# Shaping a nanobody to a DUF2442 domain

The surface this nanobody covers combines exposed strands, a hydrophobic patch bordered by helices, and several acidic side chains. It belongs to a DUF2442 domain-containing protein from the Terrabacteria group. All structures and outcomes here are computer predictions of binding, and none is a measurement.

Target sequence: MTISTSSDALAHPRAATVTVEASSLRVAVEDGREISVPLAWFDWLAKATDDQRRDFTLIGGGAGIWWEALDDGISVPRLFGLPEDI

Starting nanobody (VHH) sequence: QVQLVESGGGLVQAGGSLRLSCVVSGSTISGRAAGWYRQAPGKQRELVAAISSDGSTKYVDSVKGRFTISKDNAKKTVYLQMNSLKPEDTADYFCNLQIGRGWGLSVWGQGTQVTVSS

The predicted pose of the binder on its target:
């Protein structure tokens, strides 16, 4: 694993691993940070089955987490309170 | 996976018209915000037209009255009708779709070139 810690990289977090736990979503970022948030923040994810919750893909090089079967997703920068790039 | 494919660009004379299409696969587009952006050489990418989740539209001043954004949910396609084209409209045009409903997440197409000759 290569970790980048430039100030630019901290503003553009990219997921390295995503783990769906019983009540939380845990995201390890390529820059070494990790965040855990309640699944309840994402109503559509909280209502899904365990199999559906785990069936995601990383998009944009880890900038996003996409659940195709649920037709919804999460911006990794948004989890850190940061804007998405345009 | 979600993919956006733009088409409809090309070379056109000033005063002419083009219709850009952005076909979406891997996601629905109903209730989702979408937009067209453009980038000319040496300039930053700028918003041209947007359609919000509720269907309301917004345009940059330089294209108001000339360009129209629309979408067809059944065909999963976002359109940009471009009339009365001017040389200053020359740019790469990119489609953007917000695929996350509450927590952001946008995807971009690869773009289609529009060249307006005088």

Residues are numbered sequentially along each chain, without an antibody numbering scheme. At the start, the binder's CDR1 and CDR3 loops both reach the target's Asp71, and CDR3 also lies across the strands and the hydrophobic patch. Each trial makes replacements in the current lead, the best design so far, and is compared with it.

## Trial 1: Positions 104 and 105

Changing the binder's glycine 104 to leucine and leucine 105 to arginine gives a large predicted loss. In CDR3, Gly104 only grazes the target, while Leu105 rests against the target's Ile59, Gly64, Gly73, Ile74 and Ser75. The variant has no reliable placement. Added bulk at 104 or a charge on this largely nonpolar surface could be responsible.

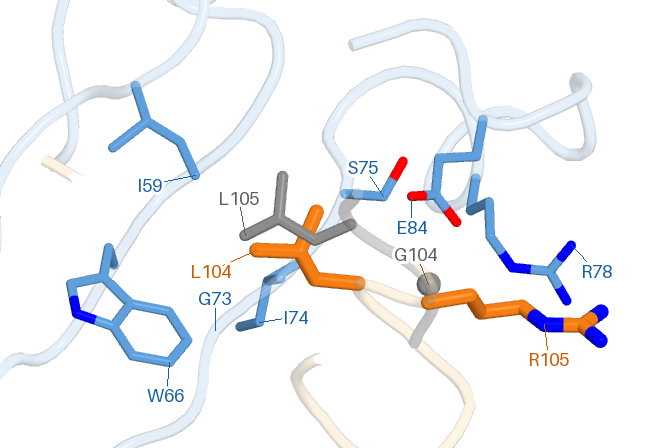
Binder glycine 104 to leucine and leucine 105 to arginine near target Ile59, Ile74 and Arg78, with old side chains gray, new ones orange and target residues blue. Only one of the repeated predictions is pictured each time, with dashes for its possible hydrogen bonds; the discussion ignores those that don't recur across predictions.

## Trial 2: Positions 28 and 104

With the binder's threonine 28 changed to serine and glycine 104 to threonine, predicted affinity falls sharply. Ser28 in CDR1 keeps the hydrogen bond to the target's Asp71, and Thr104 adds one to the target's Arg78. However, the flanking Trp103 and Leu105 lose their backbone hydrogen bonds to the target's Ser75 and Glu84, respectively. This suggests that a side chain at 104 distorts the loop, though neither replacement is isolated.

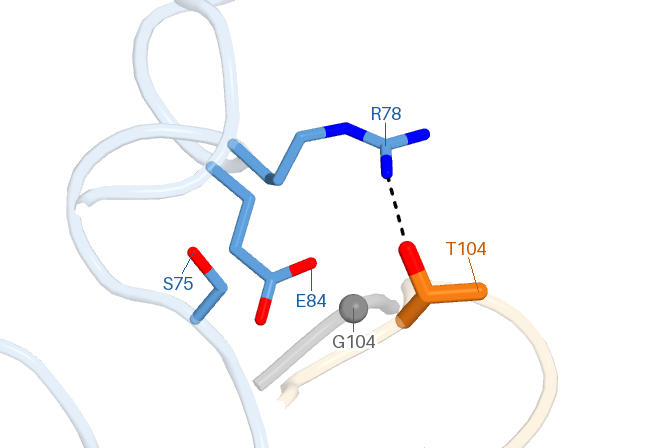
Binder glycine 104 to threonine, with target Ser75, Arg78 and Glu84.

## Trial 3: Position 106

Changing the binder's serine 106 to arginine leaves predicted affinity about level. This CDR3 serine bonds to the target's Glu84 through its backbone. Arginine instead forms a salt bridge with Glu84 and lies against the target's Ile86. Salt bridges on exposed loops often add little, because water competes for both charges. The starting design remains the current lead.

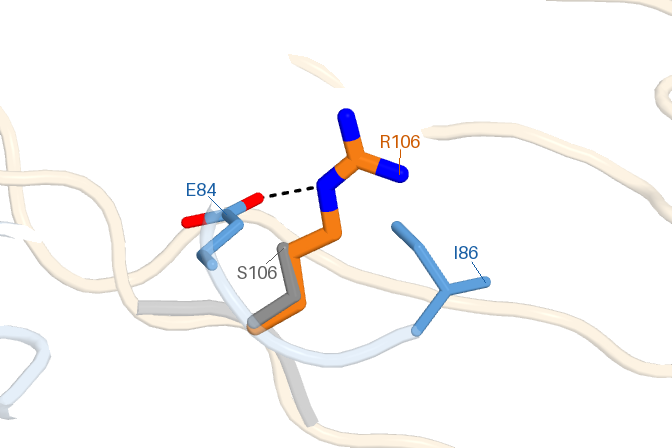
Binder serine 106 to arginine, with target Glu84 and Ile86.

## Trial 4: Positions 26, 100 and 101

The binder's glycine 26 goes to threonine, glycine 100 to phenylalanine and arginine 101 to methionine, and the predicted loss is large. Both glycines, in CDR1 and CDR3 respectively, make only glancing contact. Arg101 forms a salt bridge with the target's Asp71 and lies against its Asp72. Methionine cannot pair with these acids, which is one possible cause, but no dependable complex emerges to examine.

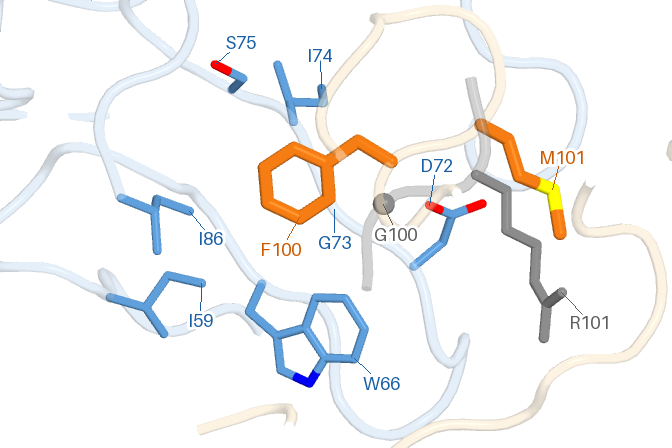
Binder glycine 100 to phenylalanine and arginine 101 to methionine, with target residues including Trp66 and Asp72.

## Trial 5: Positions 26, 32 and 104

Changing the binder's glycine 26 to asparagine, arginine 32 to lysine and glycine 104 to glutamine lowers predicted affinity steeply. The binding position becomes uncertain. Lysine preserves the charge that Arg32 in CDR1 presents to the target's Asp71, so suspicion falls more on the glycines, especially Gly104.

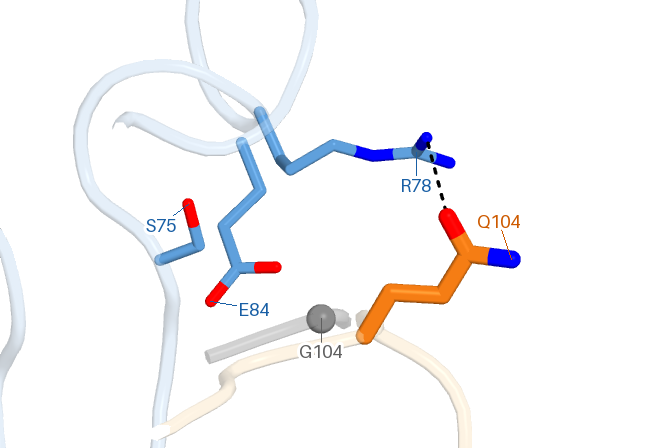
Binder glycine 104 to glutamine, with target Ser75, Arg78 and Glu84.

## Trial 6: Positions 32 and 106

Together, the binder's arginine 32 to lysine and serine 106 to arginine bring a predicted gain. Lys32 keeps the salt bridge and hydrogen bond to the target's Asp71, and Arg106 keeps the backbone bond to the target's Glu84 while also resting against it. CDR1 engages more closely, with Ser27 meeting the target's Trp66 and Thr28 adding a backbone bond to Asp71.

Since Arg106 alone changes little, lysine makes the difference in this background, perhaps by letting CDR1 settle. Both replacements enter the current lead.

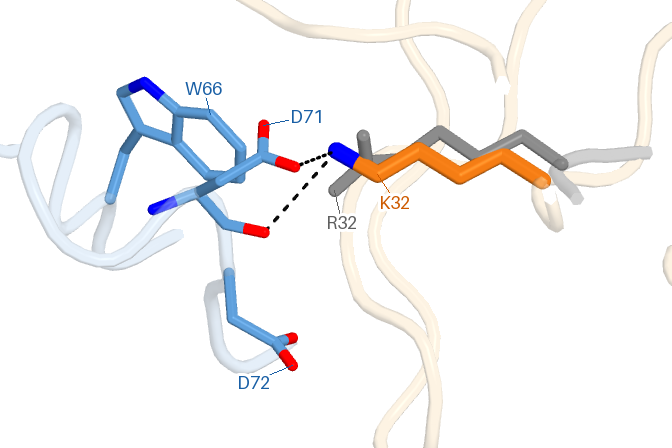
Binder arginine 32 to lysine, with target Trp66, Asp71 and Asp72.

## Trial 7: Position 99

Predicted affinity falls when the binder's isoleucine 99 changes to tyrosine. This CDR3 isoleucine touches the target's Trp66, and the larger ring reaches the target's Ile59 as well. Meanwhile the binder's Val2, Gly26 and Ser27 lose contact with Trp66. In this orientation, tyrosine appears to displace more than it adds.

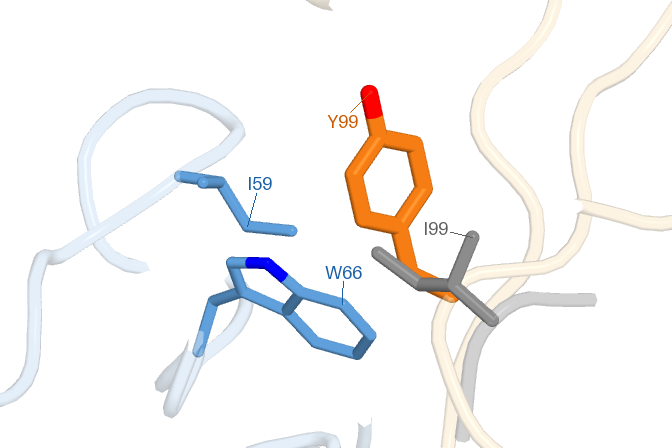
Binder isoleucine 99 to tyrosine, with target Ile59 and Trp66.

## Trial 8: Positions 28, 99 and 103

Changing the binder's threonine 28 to alanine, isoleucine 99 to tryptophan and tryptophan 103 to methionine causes a heavy predicted loss, with no trustworthy binding geometry. Alanine lacks the hydroxyl that bonds to the target's Asp71, and tryptophan may crowd the target's Trp66. Trp103 in CDR3 fills the patch formed by the target's Trp41, Phe42, Ile74, Arg78 and Leu79, which slender methionine probably covers less well. Any of these could contribute.

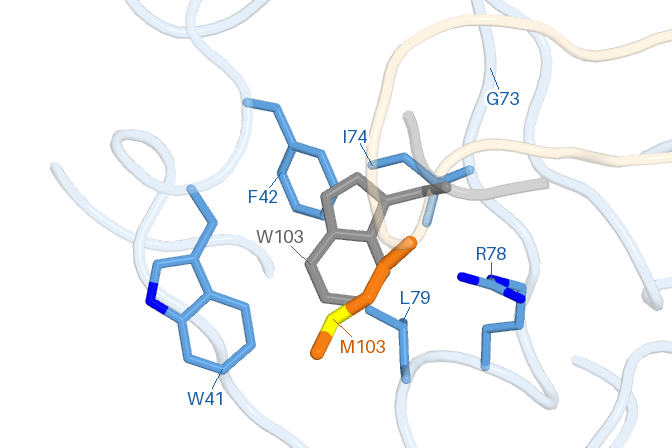
Binder tryptophan 103 to methionine, with target residues including Trp41, Phe42, Ile74 and Leu79.

## Trial 9: Positions 32 and 103

The binder's lysine 32 changes to glycine and tryptophan 103 to glycine, and predicted affinity drops far. The pair removes both a charge partner for the target's Asp71 and the ring that covers the hydrophobic patch. No convincing complex remains, and the cost cannot be divided between them.

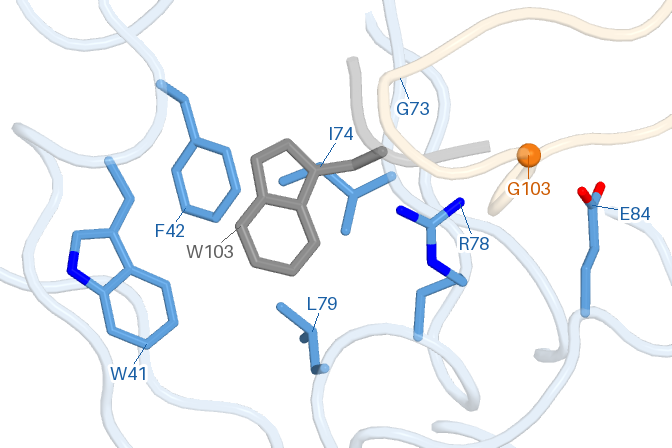
Binder tryptophan 103 to glycine, overlaid on the earlier design's pose, with target residues including Trp41, Phe42 and Leu79.

## Trial 10: Positions 27, 101 and 105

For the binder's serine 27 to arginine, arginine 101 to tyrosine and leucine 105 to isoleucine, the result is a large predicted loss. Ser27 sits against the target's Trp66, Arg101 pairs with its Asp71 and Asp72, and Leu105 fits against its strands. The replacements add bulk, remove a charge and move a branch nearer the backbone, respectively. With the variant's placement unresolved, each remains a candidate.

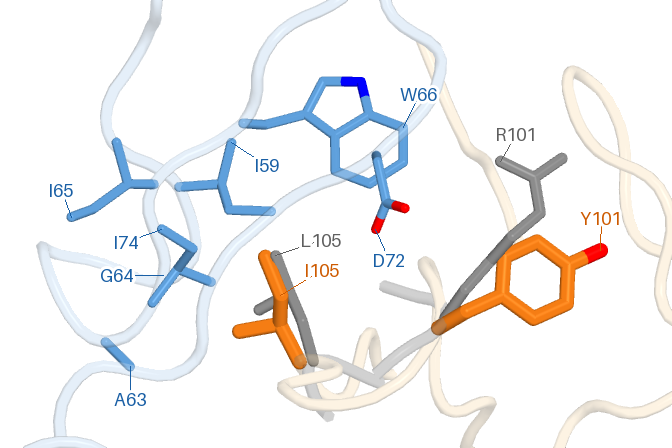
Binder arginine 101 to tyrosine and leucine 105 to isoleucine, with target residues including Ile59, Asp72 and Ile74.

## Trial 11: Position 104

Changing the binder's glycine 104 to proline sharply reduces predicted affinity. Proline touches the target's Arg78, but the binder's Trp103 loses its backbone bond to the target's Ser75, and Ser27 leaves the target's Trp66. Threonine at 104 accompanies loss of the same backbone bond. Leucine and glutamine also appear only in much weaker predictions, so the loop probably needs glycine's small size or backbone freedom.

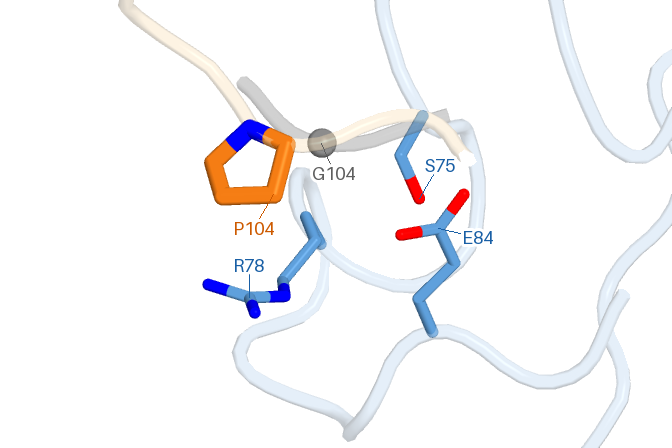
Binder glycine 104 to proline, with target Ser75, Arg78 and Glu84.

## Trial 12: Position 28

On its own, the binder's threonine 28 to serine yields a predicted gain. Serine retains the side-chain and backbone hydrogen bonds to the target's Asp71, giving up only threonine's close packing there. The contacts do not explain the gain, although a smaller residue may fit more easily. The result also points to Thr104 as the likelier problem in trial 2. Ser28 joins the current lead.

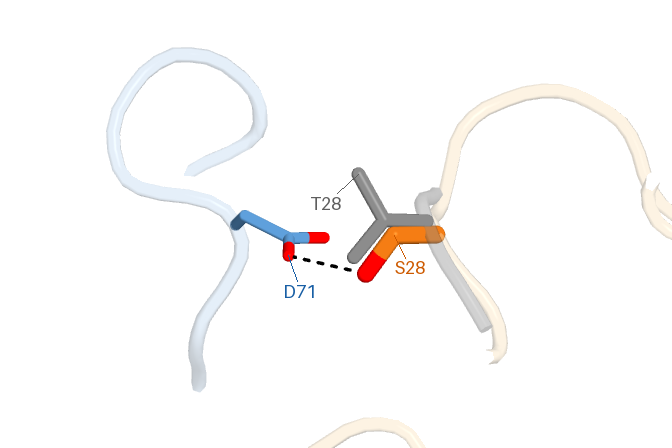
Binder threonine 28 to serine, with target Asp71.

## Trial 13: Positions 28, 32 and 99

Changing the binder's serine 28 to threonine, lysine 32 to arginine and isoleucine 99 to tyrosine produces a large predicted loss. The first two restore the starting residues beside the target's Asp71, and the third enlarges the side chain at its Trp66. All three add bulk, so crowding is conceivable, but the modelled complex is too uncertain to show it.

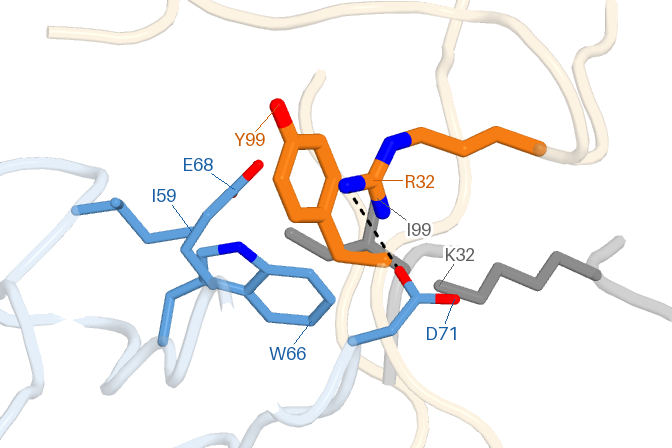
Binder isoleucine 99 to tyrosine and lysine 32 to arginine, with target Ile59, Trp66, Glu68 and Asp71.

## Trial 14: Positions 28 and 100

With the binder's serine 28 changed to threonine and glycine 100 to arginine, predicted affinity falls steeply. Gly100 only brushes the target's Trp66, Asp72 and Gly73, and the variant finds no reliable position. Trial 12 shows that threonine is less favorable at 28, so Arg100 cannot take all the blame.

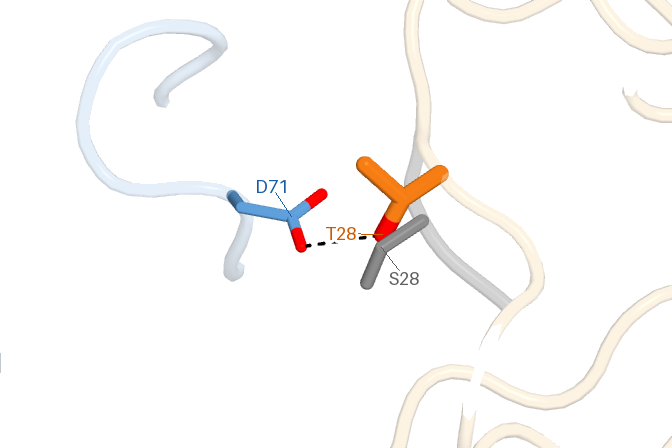
Binder serine 28 to threonine, with target Asp71.

## Trial 15: Position 99

The binder's isoleucine 99 to tyrosine, now in the Ser28 background, gives a large predicted loss. As in trial 7, the ring spans the target's Ile59 and Trp66 while the binder's Val2 and Ser27 lose Trp66. The binder's Gln1 also loses its backbone bond to the target's Glu68. The ring again seems to push the binder's N-terminus and CDR1 away.

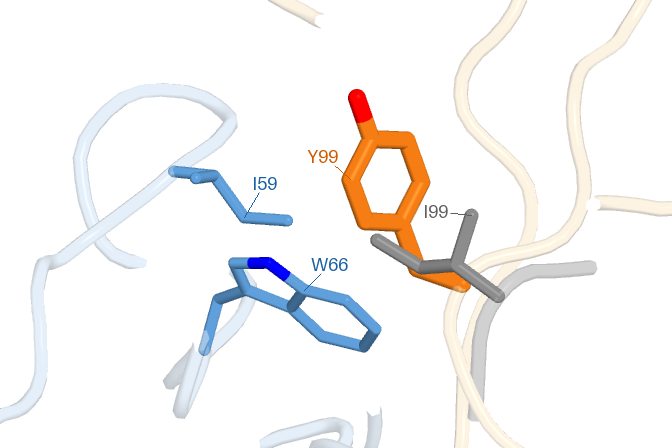
Binder isoleucine 99 to tyrosine, with target Ile59 and Trp66.

## Trial 16: Positions 32 and 99

Changing the binder's lysine 32 to arginine and isoleucine 99 to tyrosine lowers predicted affinity greatly. Arginine could still pair with the target's Asp71, but it does not offset the cost of tyrosine beside the target's Trp66. No credible arrangement emerges.

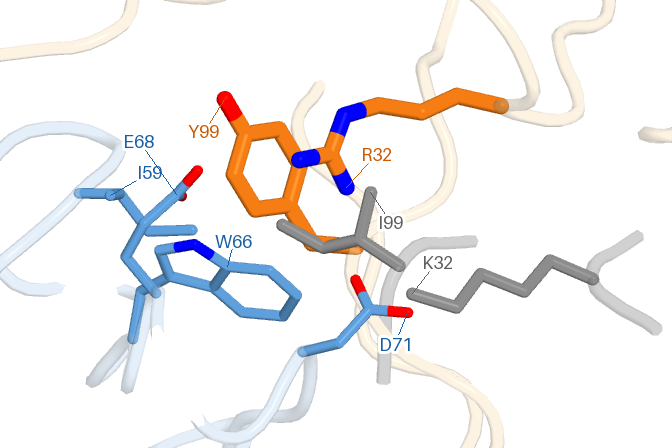
Binder isoleucine 99 to tyrosine and lysine 32 to arginine, with target Ile59, Trp66, Glu68 and Asp71.

## Trial 17: Positions 32, 99 and 100

When the binder's lysine 32 changes to arginine, isoleucine 99 to tyrosine and glycine 100 to arginine, predicted affinity rises. Arg32 keeps the bonds to the target's Asp71. Tyr99 now lies against the target's Trp66 and Asp72 instead of reaching Ile59, and the binder's Val2 and Ser27 stay on Trp66. The binder's Ser27 gains a hydrogen bond to Asp71 as Ser28 loses one, and its framework residues Gln1 and Arg45 reach the target's Thr57 and Ile86, respectively.

Only Arg100 separates this design from trial 16, yet it makes no lasting contact with the target. It may act indirectly, reshaping CDR3 so that tyrosine fits. All three replacements pass into the current lead.

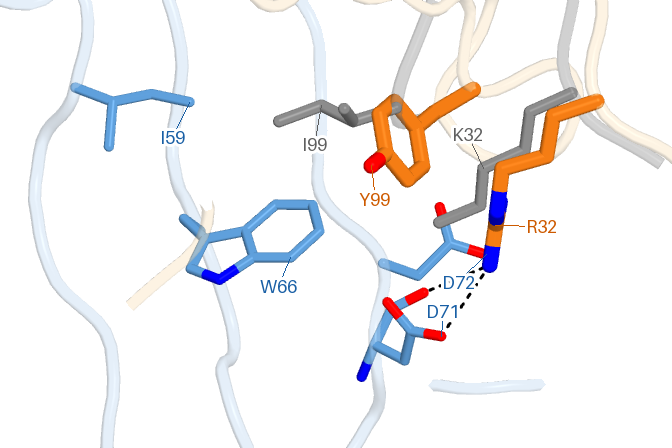
Binder isoleucine 99 to tyrosine and lysine 32 to arginine, with target Ile59, Trp66, Asp71 and Asp72.

## Trial 18: Position 101

A change of the binder's arginine 101 to tryptophan brings a large predicted loss. In the current lead, Arg101 forms a salt bridge with the target's Asp72, lies along its Trp44 and bonds to that residue through the backbone. The variant cannot be placed with confidence. Methionine and tyrosine at 101 also belong to much weaker predictions, suggesting that the positive charge matters.

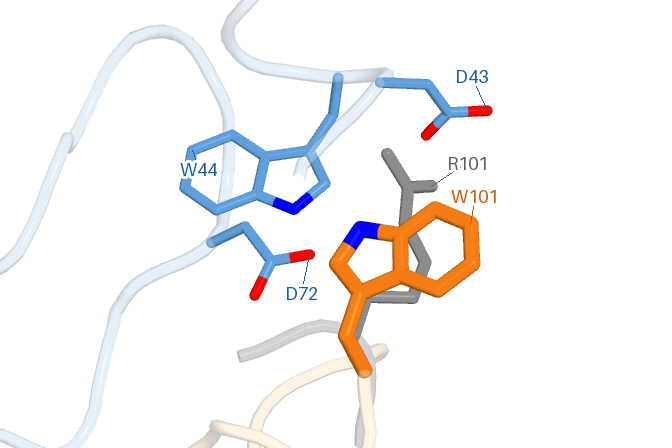
Binder arginine 101 to tryptophan, with target Asp43, Trp44 and Asp72.

## Trial 19: Position 106

Changing the binder's arginine 106 to glycine makes predicted affinity fall sharply. The backbone bond to the target's Glu84 disappears along with the side-chain contacts to Glu84 and Ile86, and the binder shifts on the target. Serine performs about as well as arginine in trial 3, so glycine's flexibility may matter more than the missing charge.

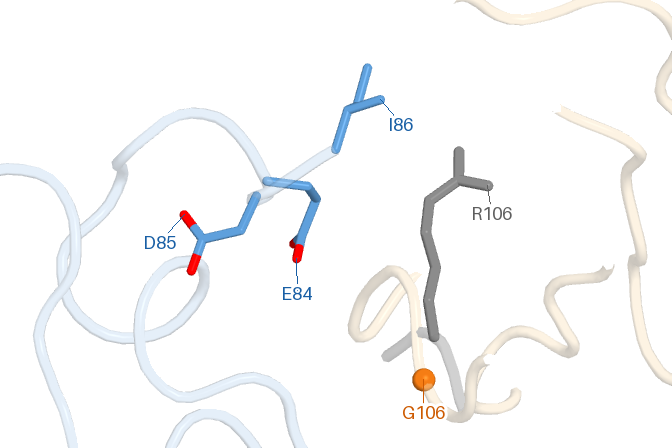
Binder arginine 106 to glycine, with target Glu84, Asp85 and Ile86.

## The resulting design

The best design is that of trial 17, with a confidently modelled interface and a large predicted gain over the start. It carries Ser28, Tyr99, Arg100 and Arg106, while position 32 has returned to arginine.

Final sequence: QVQLVESGGGLVQAGGSLRLSCVVSGSSISGRAAGWYRQAPGKQRELVAAISSDGSTKYVDSVKGRFTISKDNAKKTVYLQMNSLKPEDTADYFCNLQYRRGWGLRVWGQGTQVTVSS

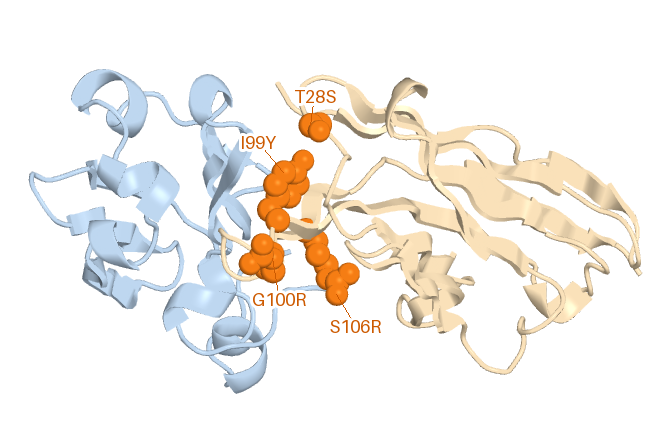
The whole final complex, with the target pale blue, the binder pale orange and side chains that differ from the start as orange spheres.

## What this target wants from a binder

The predictions favor nonpolar side chains at the center of the interface. The binder's Trp103 covers the target's Trp41, Phe42, Arg78 and Leu79, and Leu105 lies against the target's strand from Gly73 to Ser75. Both are replaced only alongside other changes, so their individual contributions are inferred. Between them, position 104 is best left as glycine.

For the target's Asp71 and Asp72, the predictions favor lysine or arginine at binder position 32, arginine at 101 and serine over threonine at 28. The target's Trp66 suits isoleucine at binder position 99, or tyrosine when Arg100 accompanies it, as in the design with Arg32. At 106, arginine or serine can hold the backbone against the target's Glu84.

The predictions argue against a side chain at 104, an uncharged residue at 101, glycine at 106, and added bulk at 99 that displaces the binder's other contacts with the target's Trp66.